# Side-chain changes in a nanobody against O-acetyl-ADP-ribose deacetylase

The target, O-acetyl-ADP-ribose deacetylase from the Parcubacteria group: MLDIEIQHGDITKVQADAIVNPANSLGWMGGGSASAIKKAGGKIIEDEVVAKAPLEIGRAVATTAGDLPYKSIIHAPTMETPAEKAKDYNVAMSVRGALLLADDQKMKFIAMPGMGTGIGNFPKKDAAKVMIEEIKKFEPINLEKVILIDIDEELVKDWQEQLKKK

The starting nanobody binder, numbered sequentially along its chain: QVQLVESGGGLVQAGGSLRLSCAASGFTVSKVYTYWYRQAPGKEREWVAAINPDGSRIEYADSVKGRFTISRDNAKNTVYLQMNSLKPEDTAVYYCYVEGEESYWGQGTQVTVSA

All structures and outcomes here were computed, and none has experimental confirmation.

## p.Asn52Leu, p.Glu99His and p.Gly100Asn

For this variant, predicted binding was far worse than for the starting design. Binder Asn52 in CDR2 had rested against target Trp28, while Glu99 and Gly100 in CDR3 lay by target Gly30 and Gly31. Added bulk may have crowded that glycine loop, but no reliable complex emerged to show it.

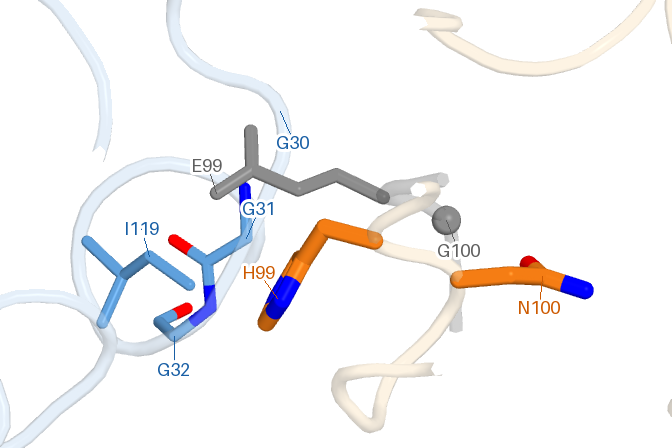
Binder p.Glu99His and p.Gly100Asn are overlaid on the earlier pose near target Gly30, Gly31, Gly32 and Ile119, with old side chains gray, new ones orange and target residues blue. In every panel, a dashed line is a polar contact in that particular model; the text counts only contacts that most of the models share.

## p.Lys31Asp and p.Glu101Asp

The predicted verdict on binding was an improvement, and both changes entered the running best. Binder position 31 in CDR1 had no stable contact before or after. In CDR3, Glu101 had only grazed target Lys39, whereas the shorter Asp101 formed a salt bridge with it, plausibly by placing the same charge better. Binder Tyr37 also gained a hydrogen bond to target Thr81, and binder Tyr97 exchanged target Ile119 for Ala83.

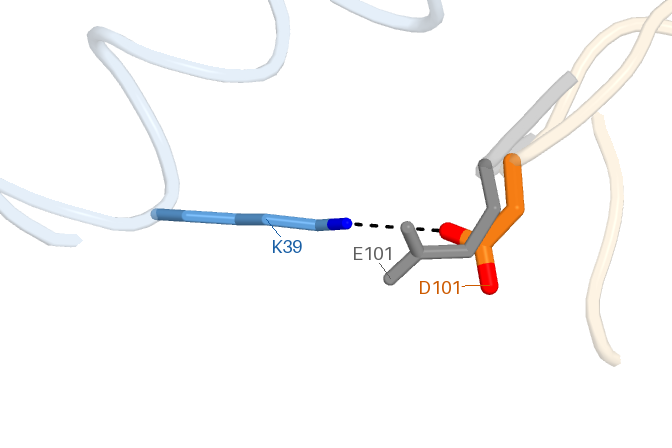
Binder p.Glu101Asp is shown with target Lys39.

## p.Tyr33His and p.Asn52Lys

The model said this pair greatly weakened the interface. Binder Tyr33 in CDR1 had lain against target Trp28, Met29 and Gly30 and hydrogen-bonded to Lys38 and Glu46. Histidine's shorter reach may not have served both roles, and Lys52 put a charge where the binder had met target Trp28. The binder could not be placed confidently, leaving both explanations untested.

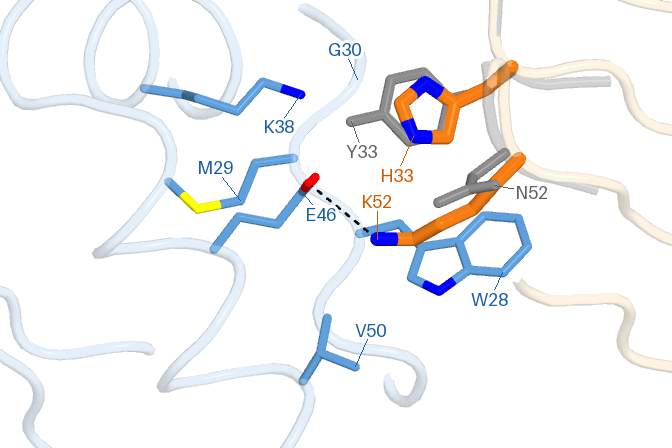
Binder p.Tyr33His and p.Asn52Lys are shown with target Trp28, Met29, Gly30, Lys38, Glu46 and Val50.

## p.Ala50Val, p.Arg57Glu and p.Ser103His

Predicted binding went sharply downward. Binder Arg57 in CDR2 had touched target Trp28 and Val50 and formed a salt bridge with Asp47. Glu57 paired with target Lys43 instead, but sat near the like charges of Glu46 and Asp47, a probable penalty. Binder Val50 kept alanine's contact with target Trp28, and His103 settled against target Ile119. The pose shifted, however, and the binder lost contacts with target Thr81 and Pro82.

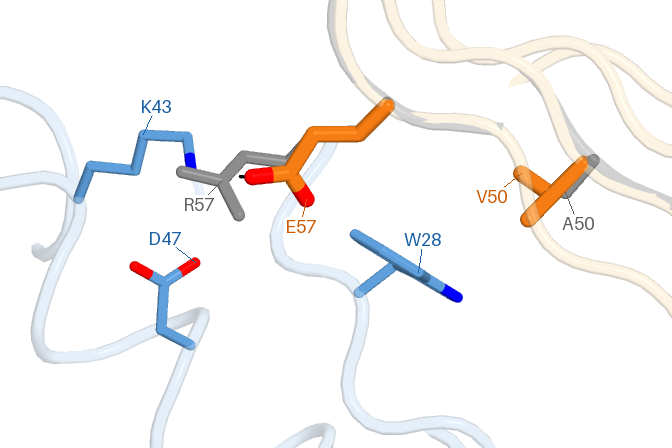
Binder p.Arg57Glu and p.Ala50Val are shown with target Trp28, Lys43 and Asp47, the old binder overlaid on the new pose.

## p.Tyr33Phe, p.Tyr35Gly and p.Ala50Phe

This variant was predicted to bind far worse and yielded no trustworthy pose. In the binder, Phe33 lacked tyrosine's hydrogen-bonding hydroxyl, and Gly35 removed a CDR1 ring that had met target Trp28, Thr81 and Pro82. Phe50 added bulk where alanine already touched target Trp28. Any of the three could have been responsible.

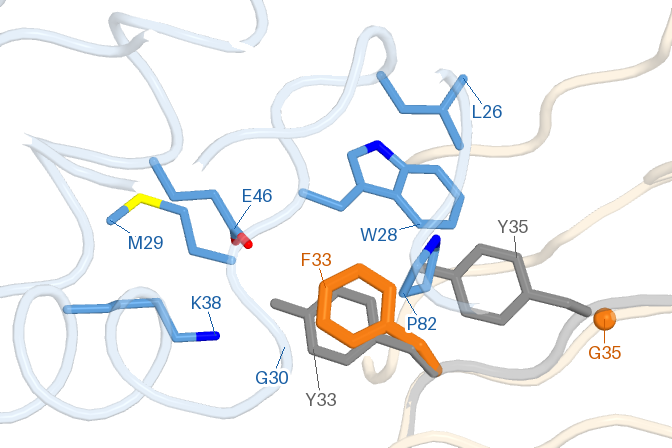
Binder p.Tyr33Phe and p.Tyr35Gly are overlaid on the earlier pose near target Leu26, Trp28, Met29, Gly30, Lys38, Glu46 and Pro82.

## p.Tyr33His and p.Arg57Lys

The computed verdict was much poorer binding, with no dependable placement. Binder His33 again replaced the tyrosine that linked target Lys38 and Glu46. Lys57 kept the positive charge but lacked arginine's flat guanidinium group, which may have suited the surface around target Trp28 and Asp47.

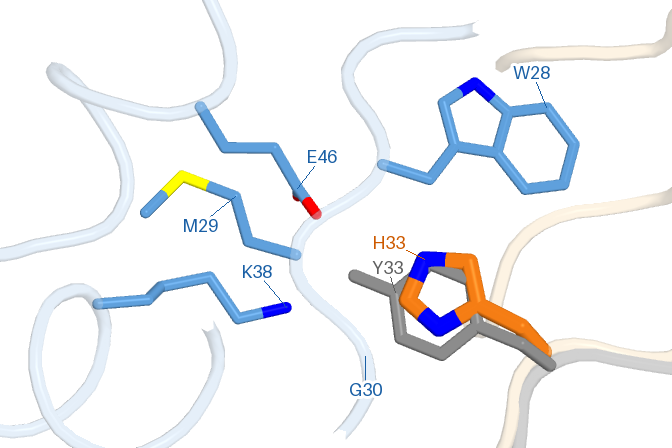
Binder p.Tyr33His is shown with target Trp28, Met29, Gly30, Lys38 and Glu46.

## p.Ile51Leu, p.Asn52Lys and p.Glu99Tyr

According to the model, these changes severely weakened the interface. Binder Ile51 in CDR2 had only brushed target Trp28, beside the closer Asn52. Glu99 had fitted against target Gly30, Gly31 and Pro82, where a tyrosine ring might have been too large. Without a credible pose, the cause stayed unresolved.

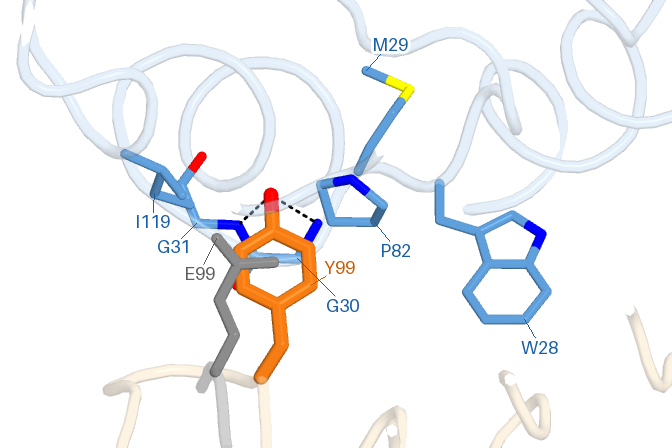
Binder p.Glu99Tyr is shown with target Trp28, Met29, Gly30, Gly31, Pro82 and Ile119.

## p.Asn52Ile and p.Arg57Lys

The predicted direction for binding was steeply downward. Both new binder residues made only glancing contact with target Trp28, and Lys57 lost arginine's salt bridge to target Asp47. Binder Tyr97 and Glu99 also lost their contacts with target Ala83 and Pro82, respectively. Positive charge alone seemed insufficient at position 57, although Ile52 may have contributed to the loosening.

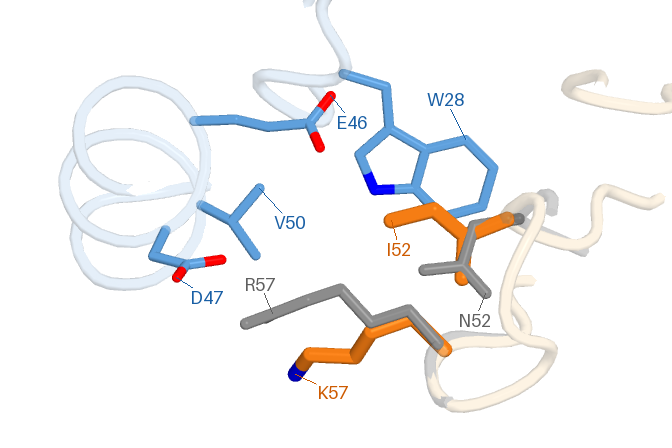
Binder p.Arg57Lys and p.Asn52Ile are shown with target Trp28, Glu46, Asp47 and Val50.

## p.Glu59Leu, p.Tyr97Leu and p.Asp101Glu

For this variant, the modelled interface was far worse, and the binder's position was uncertain. Binder Glu59 in CDR2 had lain against target Leu26 and Trp28, Tyr97 against target Ala83, and Asp101 had paired with target Lys39. The starting design had docked with Glu101, so that reversal alone seemed unlikely to explain the lost pose. The branched leucines may have fitted poorly despite their hydrophobic surroundings.

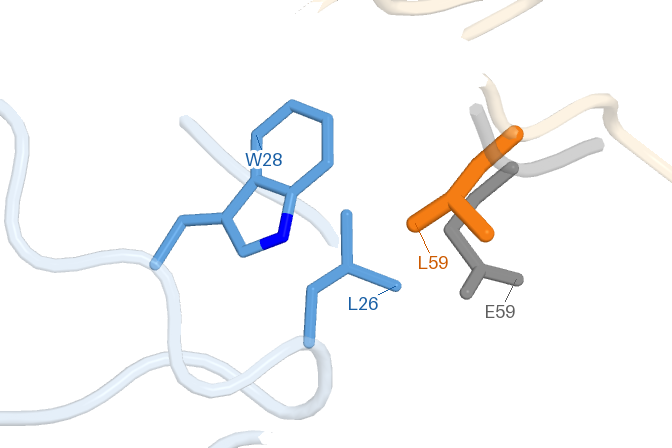
Binder p.Glu59Leu is shown with target Leu26 and Trp28.

## p.Arg57Tyr and p.Tyr97Phe

The verdict was improved predicted binding, making this the running best. Binder Tyr57 kept the contacts with target Trp28 and Val50 and replaced the salt bridge to Asp47 with a hydrogen bond. A broad ring with a polar tip plausibly suited this partly hydrophobic, partly acidic patch. Binder Phe97 retained target Ala83 and added Ile119, so either change could have helped.

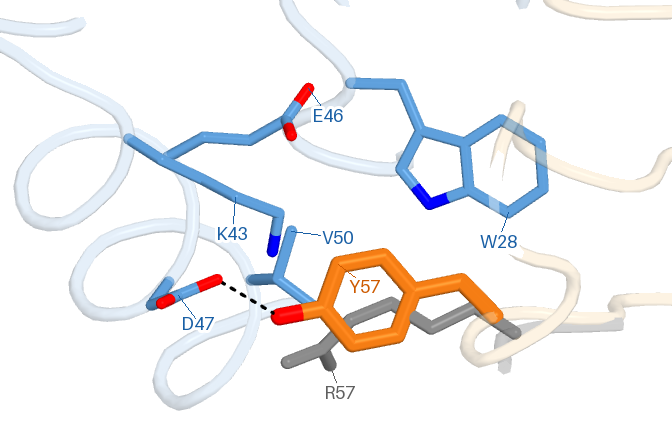
Binder p.Arg57Tyr is shown with target Trp28, Lys43, Glu46, Asp47 and Val50.

## p.Tyr33Asn, p.Tyr35Arg and p.Glu99Leu

The model indicated a much weaker interface and offered no convincing arrangement. The binder gave up two CDR1 rings that had flanked target Trp28, and Leu99 replaced a glutamate touching target Gly30, Gly31, Pro82 and Ile119. Lost aromatic surface was a plausible cause, though it was not isolated.

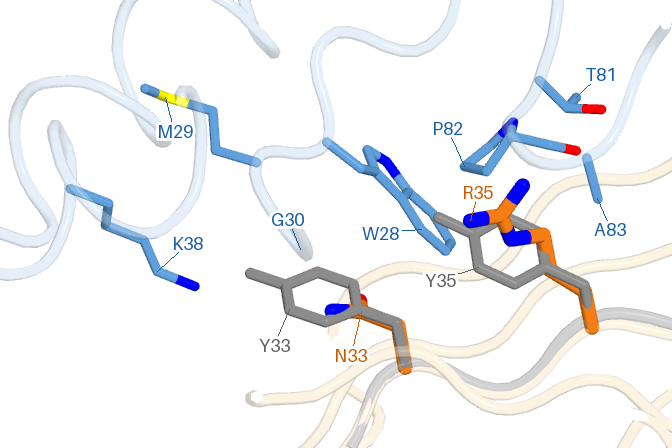
Binder p.Tyr33Asn and p.Tyr35Arg are overlaid on the earlier pose near target Trp28, Met29, Gly30, Lys38, Thr81, Pro82 and Ala83.

## p.Asn52Val and p.Tyr57Ala

Computed binding fell steeply. Binder Val52 still met target Trp28, but Ala57 scarcely reached it and lost tyrosine's contacts with target Val50 and Asp47. Binder Tyr33 lost its packing against target Glu46, and framework Tyr37 and Trp47 lost target Thr81. Removing the ring at 57 may therefore have loosened the wider interface, though the valine's share was unknown.

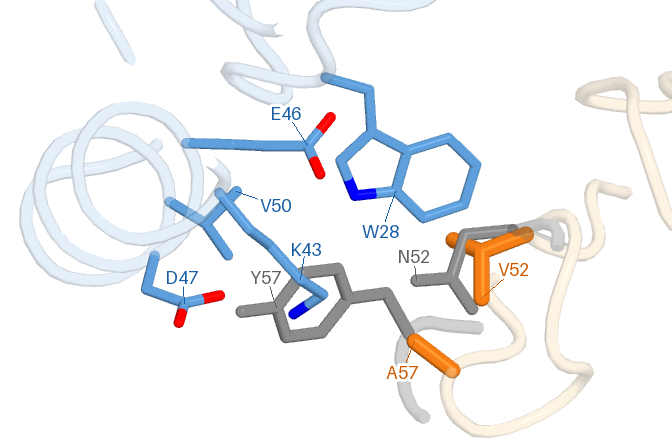
Binder p.Tyr57Ala and p.Asn52Val are shown with target Trp28, Lys43, Glu46, Asp47 and Val50.

## p.Tyr33Arg and p.Tyr57Asp

This variant was expected to bind far worse, and its pose could not be established. Both binder tyrosines had combined contact with target Trp28 and hydrogen bonding. Arg33 might have complemented target Glu46 but repelled Lys38, while Asp57 would have brought negative charge toward target Asp47.

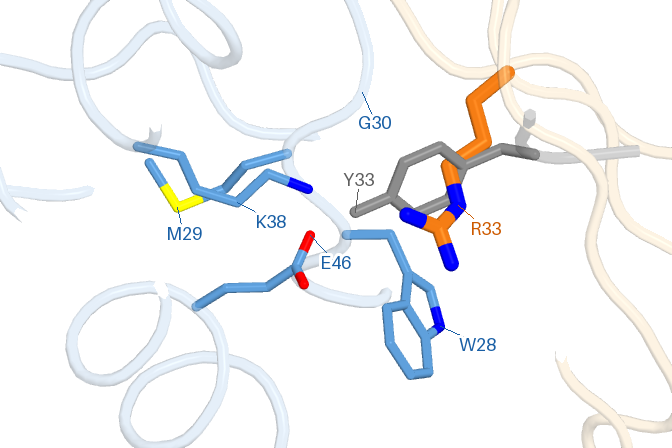
Binder p.Tyr33Arg is shown with target Trp28, Met29, Gly30, Lys38 and Glu46.

## p.Thr28Ala, p.Pro53Asp and p.Phe97Tyr

The predicted verdict was better binding, and all three changes passed into the running best. Binder position 28 in CDR1 remained without steady contact. Asp53 in CDR2 lightly touched target Lys38, perhaps offering some charge attraction that proline could not. The restored Tyr97 kept target Ala83, although it and Glu99 lost target Ile119. Binder Arg45 gained a hydrogen bond to the backbone of target Ala83, and binder Tyr57 gained contact with target Glu46. These contacts did not single out a responsible change.

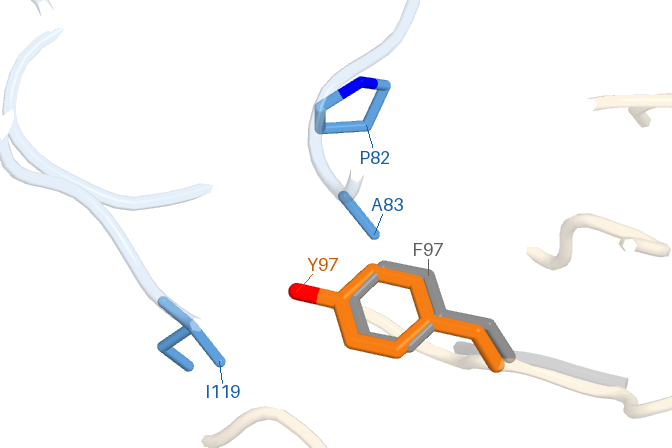
Binder p.Phe97Tyr is shown with target Pro82, Ala83 and Ile119.

## p.Tyr33Trp and p.Tyr57Lys

The model said these changes weakened the interface greatly, leaving no well-defined complex. Binder Trp33 stayed aromatic but was bulkier and lacked the hydroxyl suited to target Lys38 and Glu46. Lys57 gave up the ring that had covered target Trp28, Glu46 and Val50. Either loss could have mattered.

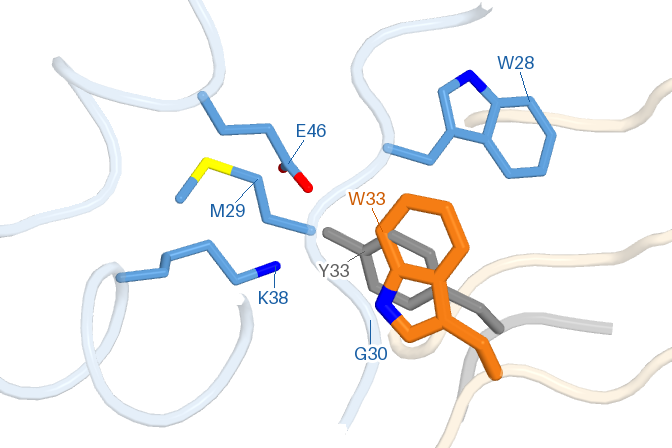
Binder p.Tyr33Trp is shown with target Trp28, Met29, Gly30, Lys38 and Glu46.

## The final design

The overall best carried p.Thr28Ala, p.Lys31Asp, p.Pro53Asp, p.Arg57Tyr and p.Glu101Asp. It had a confidently modelled interface and was predicted to bind far better than the starting design.

Its sequence: QVQLVESGGGLVQAGGSLRLSCAASGFAVSDVYTYWYRQAPGKEREWVAAINDDGSYIEYADSVKGRFTISRDNAKNTVYLQMNSLKPEDTAVYYCYVEGDESYWGQGTQVTVSA

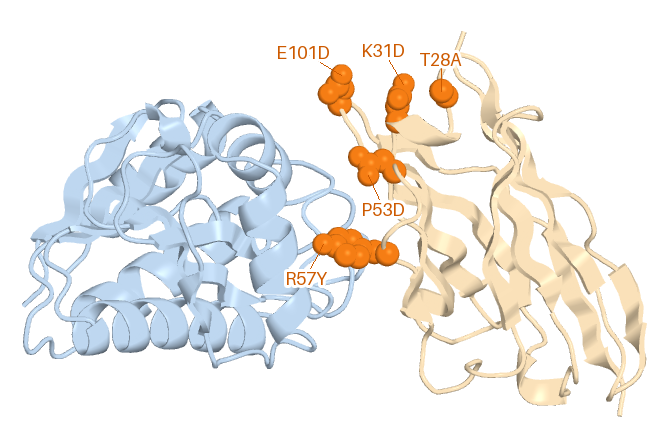
The whole final complex is shown with the target pale blue, the binder pale orange and side chains that differ from the start as orange spheres.

## What this target wants from a binder

Every variant combined changes, so preferences at single positions remained inferences. The predictions favored surrounding target Trp28, in a loop, with binder Tyr33, Tyr35, Ala50, Asn52, Tyr57 and Glu59. Tyrosine suited positions 33 and 57, apparently because its ring covered the target's surface while its hydroxyl reached charged helix residues: Lys38 and Glu46 from 33, and Asp47 from 57. A short acidic side chain at binder 101 was favored for pairing with target Lys39.

The target's loop from Thr81 to Ala83 provided another anchor, held by binder framework residues Tyr37, Arg45, Trp47 and Trp105, together with Tyr35, Glu99 and an aromatic ring at 97. Both tyrosine and phenylalanine at 97 appeared in improved variants, and contact with target Ile119 seemed dispensable.

The predictions argued against replacing binder Tyr33, Tyr35, Asn52 or Glu99 with any of the residues tried, against enlarging Ala50, and against leucine at 59 or 97. At binder 57, they disfavored alanine, lysine and acidic side chains, the last probably because target Glu46 and Asp47 lay so close.